User: An exposed tryptophan stands out on one strand of my target, an endonuclease from Sphingomonadales. How does this 71-residue minibinder meet it?

Target: MKTFIMIAASTCMIAVGASAADARARGGHFSVQGSGGRGLNVSRSINRQPGSVAATRSIQTNGGHGVTTTRGGSWSNGVYSGGATHTTNNGTTWGRSTSATANPNGGGSFNSTVTGPAGGHATVSGSTGQQ

Starting binder: DDEEQLEVMEYLDDLMDAYFDAKAAEKSKESERIIEIVRRSFESFIKLLKKGPSKSLYNLAVAMYNALFNQ

Computed backbone of the complex, before any changes:
Amino acid sequence: MKTFIMIAASTCMIAVGASAADARARGGHFSVQGSGGRGLNVSRSINRQPGSVAATRSIQTNGGHGVTTTRGGSWSNGVYSGGATHTTNNGTTWGRSTSATANPNGGGSFNSTVTGPAGGHATVSGSTGQQ
Amino acid sequence: DDEEQLEVMEYLDDLMDAYFDAKAAEKSKESERIIEIVRRSFESFIKLLKKGPSKSLYNLAVAMYNALFNQ
Repeated sequence: MKTFIMIAASTCMIAVGASAADARARGGHFSVQGSGGRGLNVSRSINRQPGSVAATRSIQTNGGHGVTTTRGGSWSNGVYSGGATHTTNNGTTWGRSTSATANPNGGGSFNSTVTGPAGGHATVSGSTGQQ
Repeated sequence: DDEEQLEVMEYLDDLMDAYFDAKAAEKSKESERIIEIVRRSFESFIKLLKKGPSKSLYNLAVAMYNALFNQ
């Protein structure tokens, strides 16, 4: 139950803030408050370096349930390596690790390993762009 | 340049994250709506990449999209 709420909140933030390659999150705080004391608070920080990014996001309800996401990515010479780890206030953890390659001749491939909150795992991969 | 390509990969990785987060959640009308939003966001971004300078990033985005939605 708590994991579903946190996953849904994470996905909603992507839908709200989703934009093309121009979206750049910076440090900040976002809050939605309702009557009766219910509310949602989001905080985010991001650190960019040439070829890499690291970000932390916290989504917290006024009732004390929340998820902290630590995310990182790097890109060099057509190779991407990145991932995210989501941890609830109670310590439930899930995440994803992705590697990807973009060849100068137009080919692309990726591999993602997903770990669920119950410890199950899955791998998804694909390629396209034959030269 | 590398910074633009990293931003593209960050967005694609965020869409992947949203997809798998919704899939890990208990199946519901809300989780299915979120998956549809991710699908549409992928499709829109692929259209932008098709007009962009990197055929490789376009093809990579297509590979990711196909792996998630056209299996």

Advisor: That is target Trp75, surrounded by Asp2, Gln5, Leu6 and Met9 of binder helix 1 and Leu57 of helix 3. Further along, helix 1 offers acidic side chains to target Arg48, Arg71 and Arg96, while helix 3 lies across glycine-rich strands near target Phe110. Every structure and outcome here is computed, with no affinity measurement behind it.

User: With the start as the running best, what does Q5E+E26G do?

Advisor: Predicted binding is about unchanged, so the start stays. Binder Glu5 hydrogen-bonds to target Trp75 as glutamine does, and Gly26, in a binder loop, gives up only a faint contact with target Phe4. The pose shifts without evident benefit.

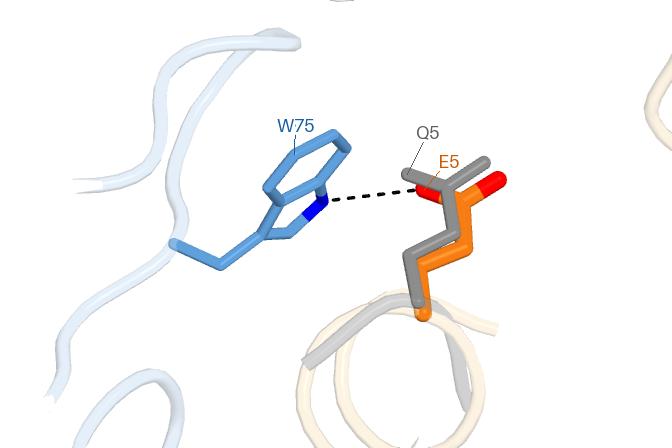
Q5E beside target Trp75, with the old side chain gray, the new one orange and target residues blue. Dashes in these pictures mark polar contacts in a single prediction; the text goes by what most predictions agree on, which may be fewer bonds.

User: What about Q5V+L6N?

Advisor: This candidate is predicted to diminish binding and is dropped. It has no reliable pose, so the reason is an inference: valine cannot form binder Gln5's hydrogen bond to target Trp75, and polar asparagine may poorly replace a leucine nestled against target Trp75 and Tyr80.

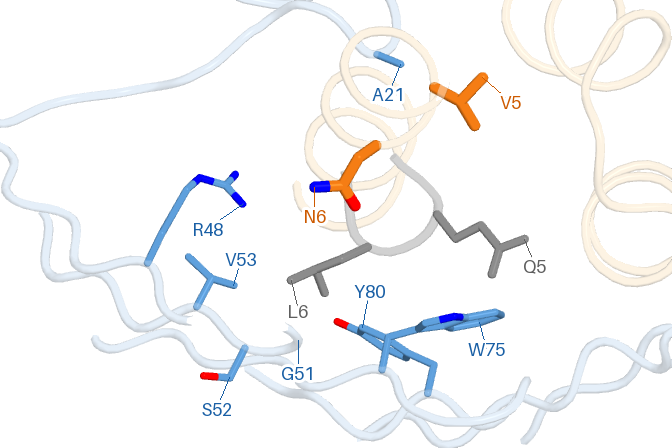
Q5V+L6N laid onto the earlier pose, near target Val53, Trp75 and Tyr80.

User: And D14E+V62L?

Advisor: The pair is predicted to boost binding greatly and becomes the running best. Binder position 14 trades its salt bridge with target Arg71 for glancing contacts, while Leu62 rests on target Thr128 as valine does. Neighboring binder Ala63 gains a backbone hydrogen bond to that threonine, and binder Leu60 leaves target Phe110. Helix 3 may sit better, though neither mutation can be credited alone.

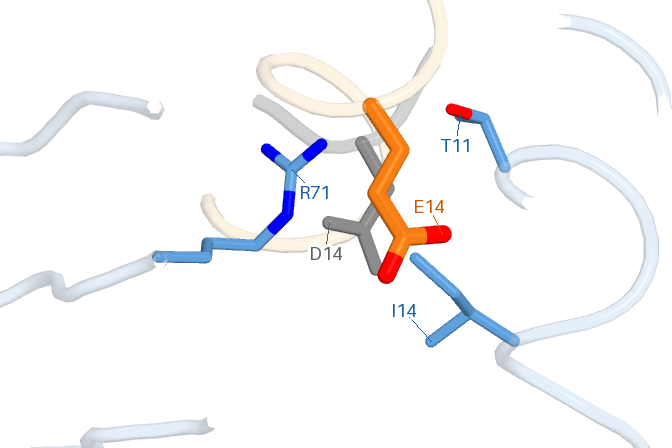
D14E with target Thr11, Ile14 and Arg71.

User: How does I34F+N59L fare on that background?

Advisor: It is predicted to destabilize the complex severely. Phe34, on binder helix 2, meets target Thr11 instead of Ala8. Binder Leu59 keeps touching the target but cannot make asparagine's hydrogen bond to the backbone of target Gly106, and the bond to target Thr128 also goes. Added nonpolar contact seems a poor substitute.

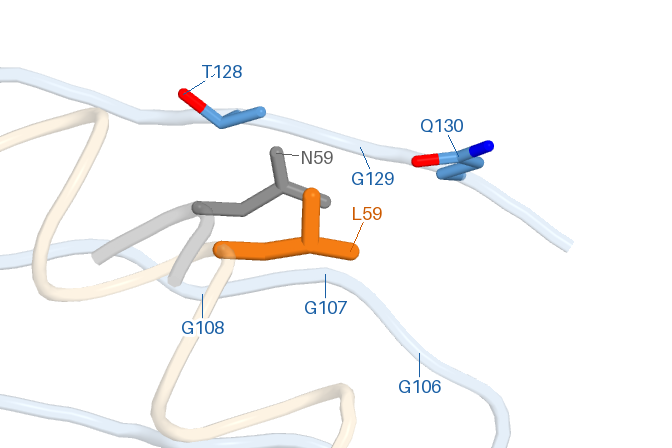
N59L among target Gly106, Gly107, Thr128 and Gln130.

User: What happens with K55F+L57V?

Advisor: These mutations are predicted to diminish binding. Binder Phe55 simply takes over lysine's contact with target Gly106, while the shorter Val57 hardly reaches target Trp75, which also loses its hydrogen bond to binder Gln5. A looser fit around the indole is a plausible cause.

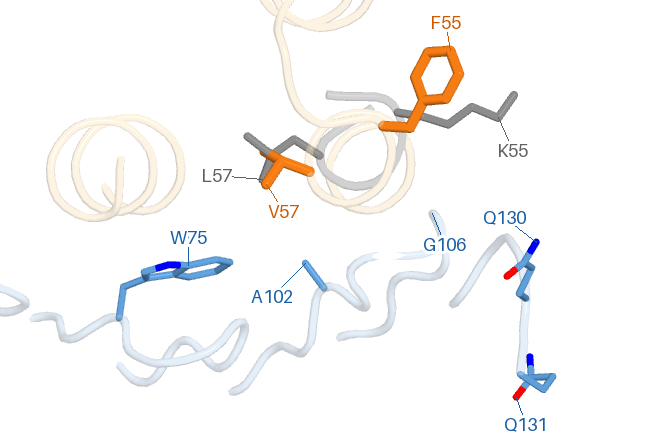
K55F+L57V near target Trp75, Ala102 and Gly106.

User: And M9L+A67M?

Advisor: The candidate is predicted to destabilize the complex badly, and no dependable pose emerges. In the running best, binder Met9 lies against target Trp75 and Tyr80, and binder Ala67 against target Phe110. Branched leucine may fit the first spot poorly, or methionine may crowd the second.

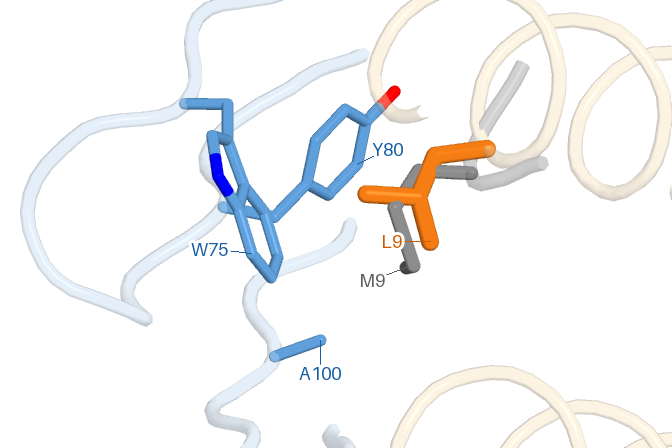
M9L with target Trp75, Tyr80 and Ala100.

User: What does D21N+L57M do?

Advisor: It is predicted to stabilize the complex, and both mutations join the running best. Binder Asn21 keeps the hydrogen bond to target Trp94 and adds contact with target Ile7 and Thr11, while binder Met57 stays against target Trp75. A neutral amide may suit that partly nonpolar patch, or flexible methionine may follow the indole more closely.

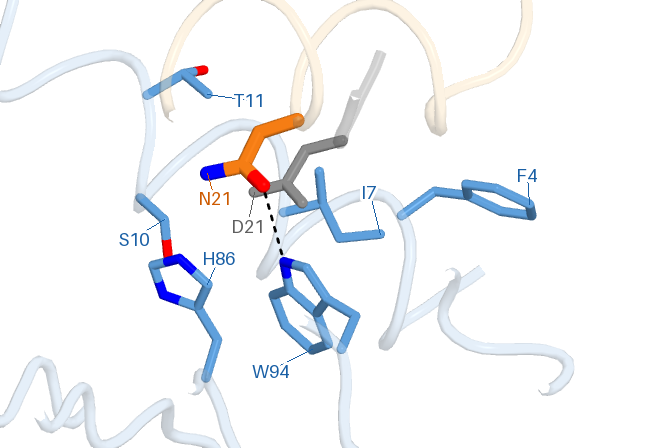
D21N among target Ile7, Thr11, His86 and Trp94.

User: How about A18H+F20W?

Advisor: This pair is predicted to diminish binding sharply. Binder His18 loses alanine's contact with target Ile14. Binder Trp20 still meets target Val114 and Val124 but, unlike phenylalanine, misses Arg96. Binder Asn21 also parts from target Ile7 and Thr11, suggesting that the added bulk unseats this end of helix 1.

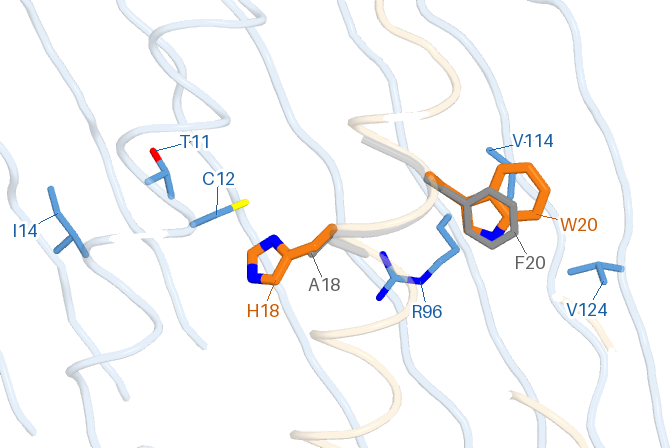
A18H+F20W near target Ile14, Arg96, Val114 and Val124.

User: And L15A+A67T?

Advisor: Together they are predicted to destabilize the complex. Trimming binder Leu15 removes its contact with target Ile14, while binder Thr67 remains against target Phe110. The cost could be lost nonpolar surface or a branched, polar side chain beside the ring.

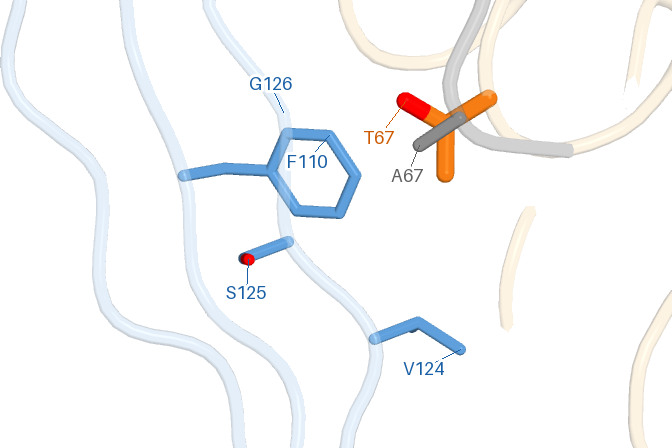
A67T beside target Phe110 and Val124.

User: What comes of D13Q+A25I+A67R?

Advisor: It is predicted to diminish binding. Binder Gln13 still hydrogen-bonds to target Arg96 but lacks aspartate's salt bridge there and its hydrogen bond to target Tyr80. Binder Ile25 settles against target Phe4 and Ile7, and binder Arg67 extends past target Phe110 to Val124 and Ser125. These additions may not repay the lost charge pairing.

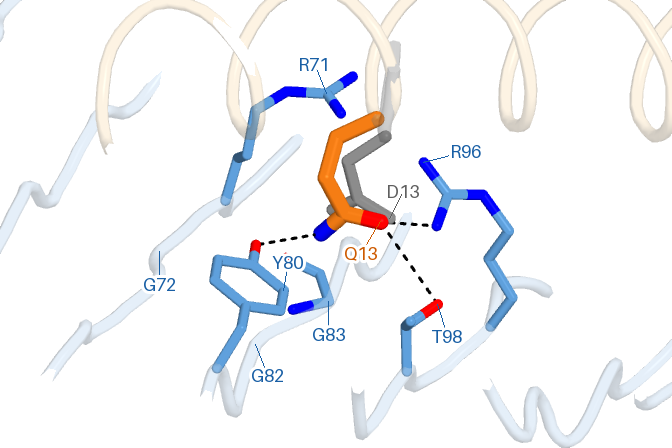
D13Q among target Tyr80, Arg96 and Thr98.

User: What about E26K+M57L?

Advisor: The complex is predicted to be about as stable, so the running best stands. Binder Lys26 leans on target Phe4, and Leu57 covers target Trp75 as methionine does. This hints that Asn21 matters more than Met57 in their shared gain, though the lysine clouds the comparison.

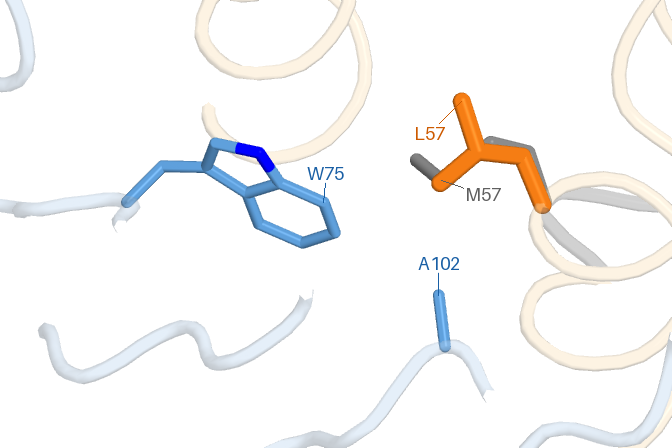
M57L with target Trp75 and Ala102.

User: And M16Y+L62K?

Advisor: This candidate is predicted to destabilize the complex greatly. Binder Tyr16 keeps methionine's contacts with target Arg96 and Phe110 and adds Ser112, but binder Lys62 leaves target Thr128 and the pose moves. Either a rigid ring in mid-interface or a charge replacing leucine could be responsible.

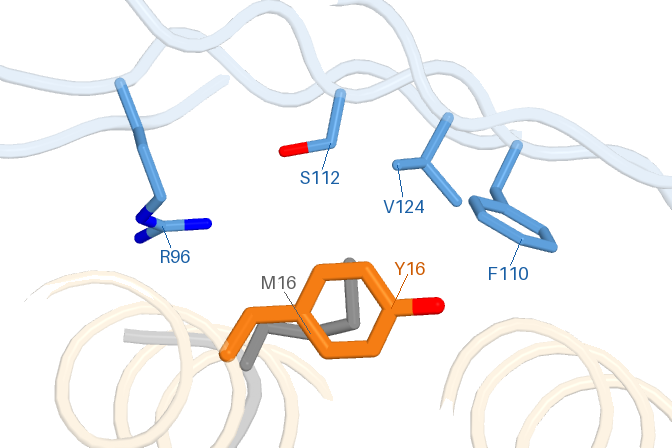
M16Y near target Arg96, Phe110 and Ser112.

User: How does N21S+M57Y do?

Advisor: It is predicted to diminish binding steeply. Binder Ser21 touches target Ala8 instead of Ile7 and Thr11, and loses the hydrogen bond to target Trp94, perhaps for lack of reach. Binder Tyr57 keeps target Trp75 and adds Ala102, though its bulk may also carry a cost.

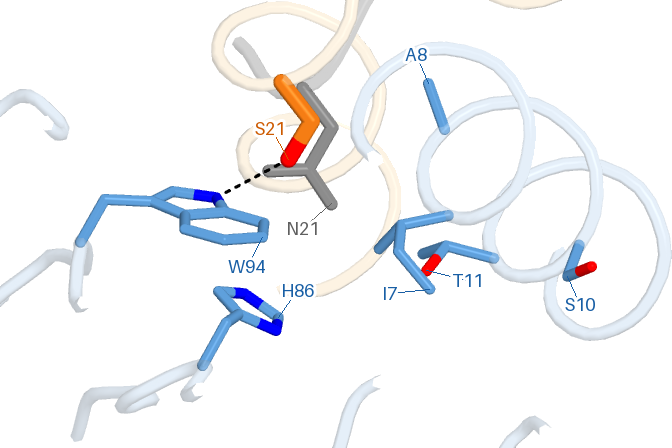
N21S with target Ile7, Ala8, Thr11 and Trp94.

User: What about D2Q+K55N+A63E?

Advisor: The trio is predicted to destabilize the complex severely. Binder Gln2 and Asn55 now only graze target Trp75 and Gly106, respectively. Binder Glu63 hydrogen-bonds to the backbone of target Ser127, but the backbone bond to target Thr128 disappears. Tucking a carboxylate against target Phe110 is probably costly, since it must shed water.

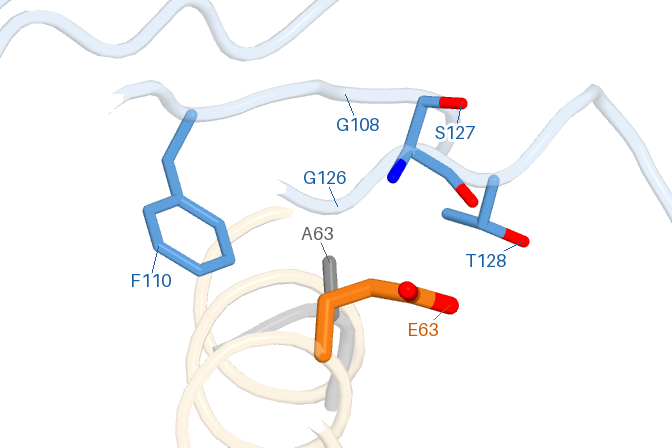
A63E among target Phe110, Ser127 and Thr128.

User: And E14M+L48K+L60I?

Advisor: This combination is predicted to boost binding and becomes the running best. Binder Ile60 keeps target Ala100 and Gly108 and exchanges Ser109 for Thr101 and Ala102. Nearby, binder Ser56 gains hydrogen bonds to the target backbone at Asn103, Gly106 and Gly107. Binder Met14 loses a salt bridge to target Arg24 and merely brushes Arg71, and binder position 48 stays off the interface. A snugger helix 3 is the likeliest explanation, though L60I is not tested alone.

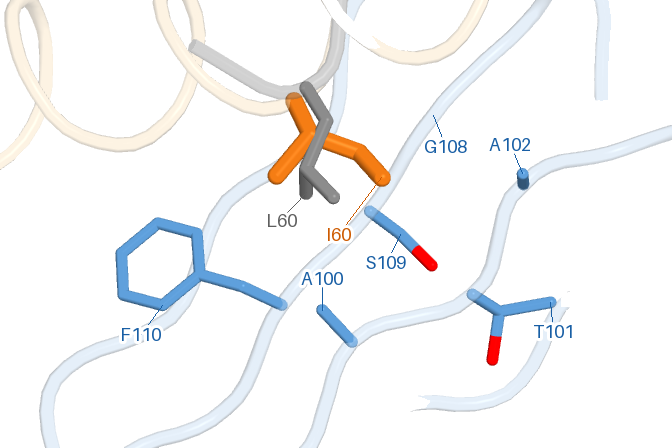
L60I with target Ala100, Thr101, Ala102 and Gly108.

User: What does A63N+M64A+A67W do?

Advisor: It is predicted to diminish binding drastically, leaving no trustworthy pose. In the running best, these binder positions all surround target Phe110. Enlarging the alanines while shortening the methionine probably spoils the hollow that receives the ring.

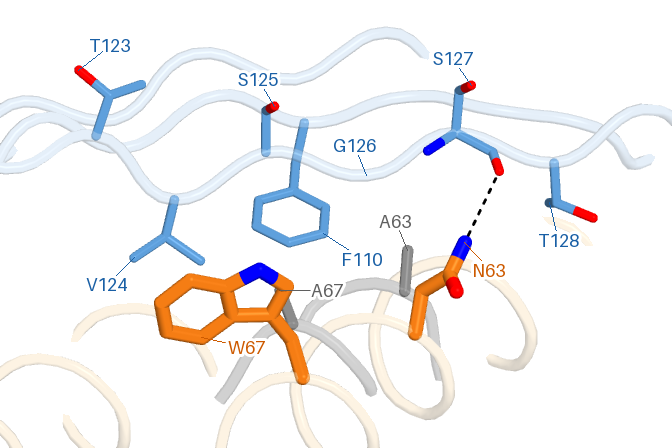
A63N+A67W near target Phe110, Val124 and Thr128.

User: How about M14R+E26W+M64Q?

Advisor: Predicted binding holds roughly level, and nothing is carried forward. Binder Arg14 brings a like charge near target Arg71, binder Trp26 finds target Lys2, and binder Gln64 preserves methionine's contact with target Phe110. The effects may be small or may cancel.

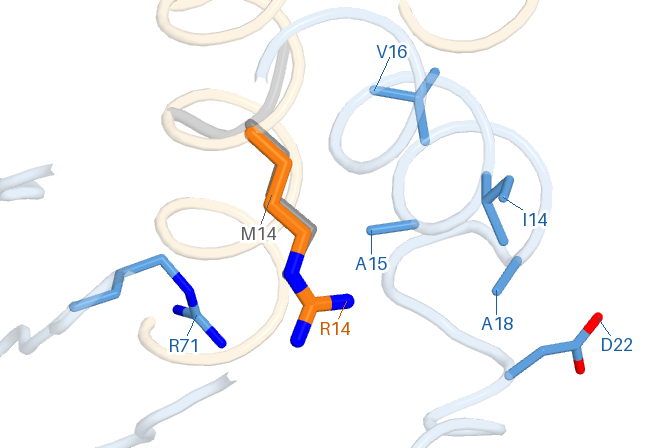
M14R with target Ile14, Asp22 and Arg71.

User: And Q5E+E26G+I34V?

Advisor: The predicted stability is much the same, so the running best remains. Binder Glu5 lies against target Trp75, this time without the hydrogen bond, and binder position 26 stays free. Binder Val34 skims target Thr11 where isoleucine meets Ala8. The lost interactions appear dispensable.

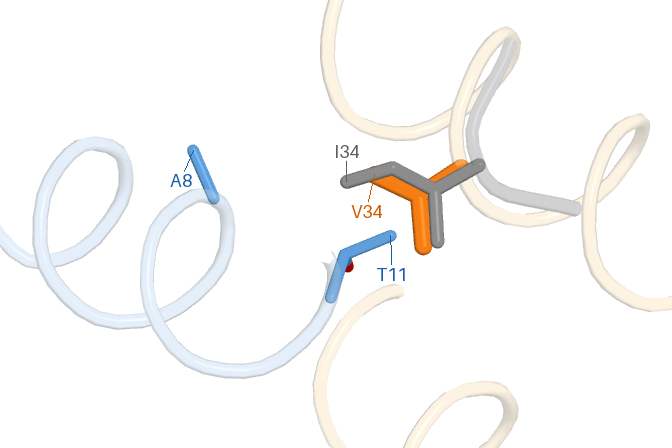
I34V beside target Ala8 and Thr11.

User: What happens with E26Y+N59L?

Advisor: The pair is predicted to destabilize the complex greatly. Binder Tyr26 gains contact with target Phe4, but Leu59 again forfeits the hydrogen bond to target Gly106, and binder Ser56 loses its bonds to target Gly106 and Gly107. Both candidates carrying N59L fare badly, which points to the asparagine without isolating it.

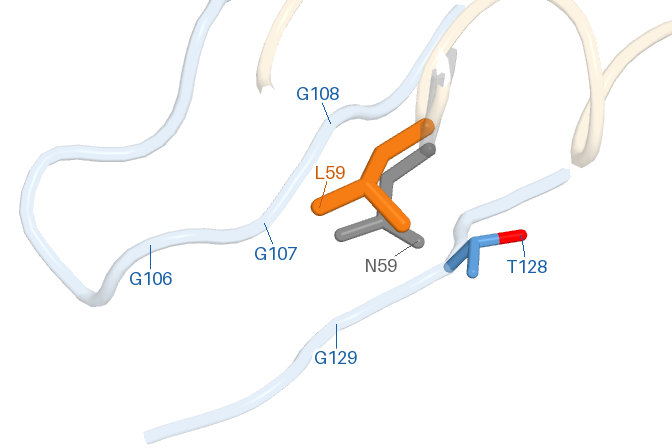
N59L near target Gly106, Gly107 and Thr128.

User: Which design is best overall?

Advisor: The one carrying D14M+D21N+L48K+L57M+L60I+V62L relative to the start. Together these mutations are predicted to boost binding greatly, with a confidently modelled interface.

Its sequence: DDEEQLEVMEYLDMLMDAYFNAKAAEKSKESERIIEIVRRSFESFIKKLKKGPSKSMYNIALAMYNALFNQ

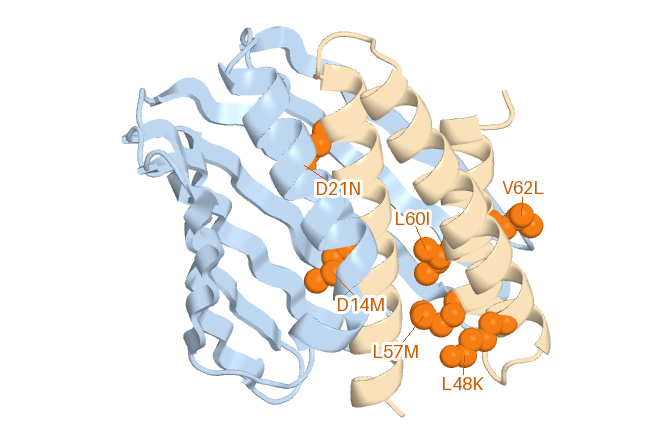
The whole final complex, target pale blue and binder pale orange, with side chains that differ from the start as orange spheres.

User: So what does this target want from a binder?

Advisor: The mutations come in groups, so preferences at single positions are inferred. On binder helix 3, the predictions favor Ser56 and Asn59 as polar partners for the target backbone around Gly106, where glycines leave the main chain accessible. They favor aliphatic binder Ile60 and Leu62 alongside, and small Ala63 and Ala67 with a longer side chain at 64 around target Phe110.

Target Trp75 and Tyr80 appear to want nonpolar cover, supplied by binder Leu6 and Met9, with leucine or methionine at 57 against the tryptophan. Acidic binder Glu10, Asp13 and Asp17 pair with the target's arginines, binder Met16 and Phe20 flank target Arg96, and binder Asn21 hydrogen-bonds to target Trp94.

Binder positions 14 and 26 look permissive. The predictions argue against leucine at binder position 59, shorter side chains at 21 or 57, a polar residue at 6, charge at 62 or 63, and extra bulk at 16, 20, 63 or 67, even when the larger residue touches more of the target.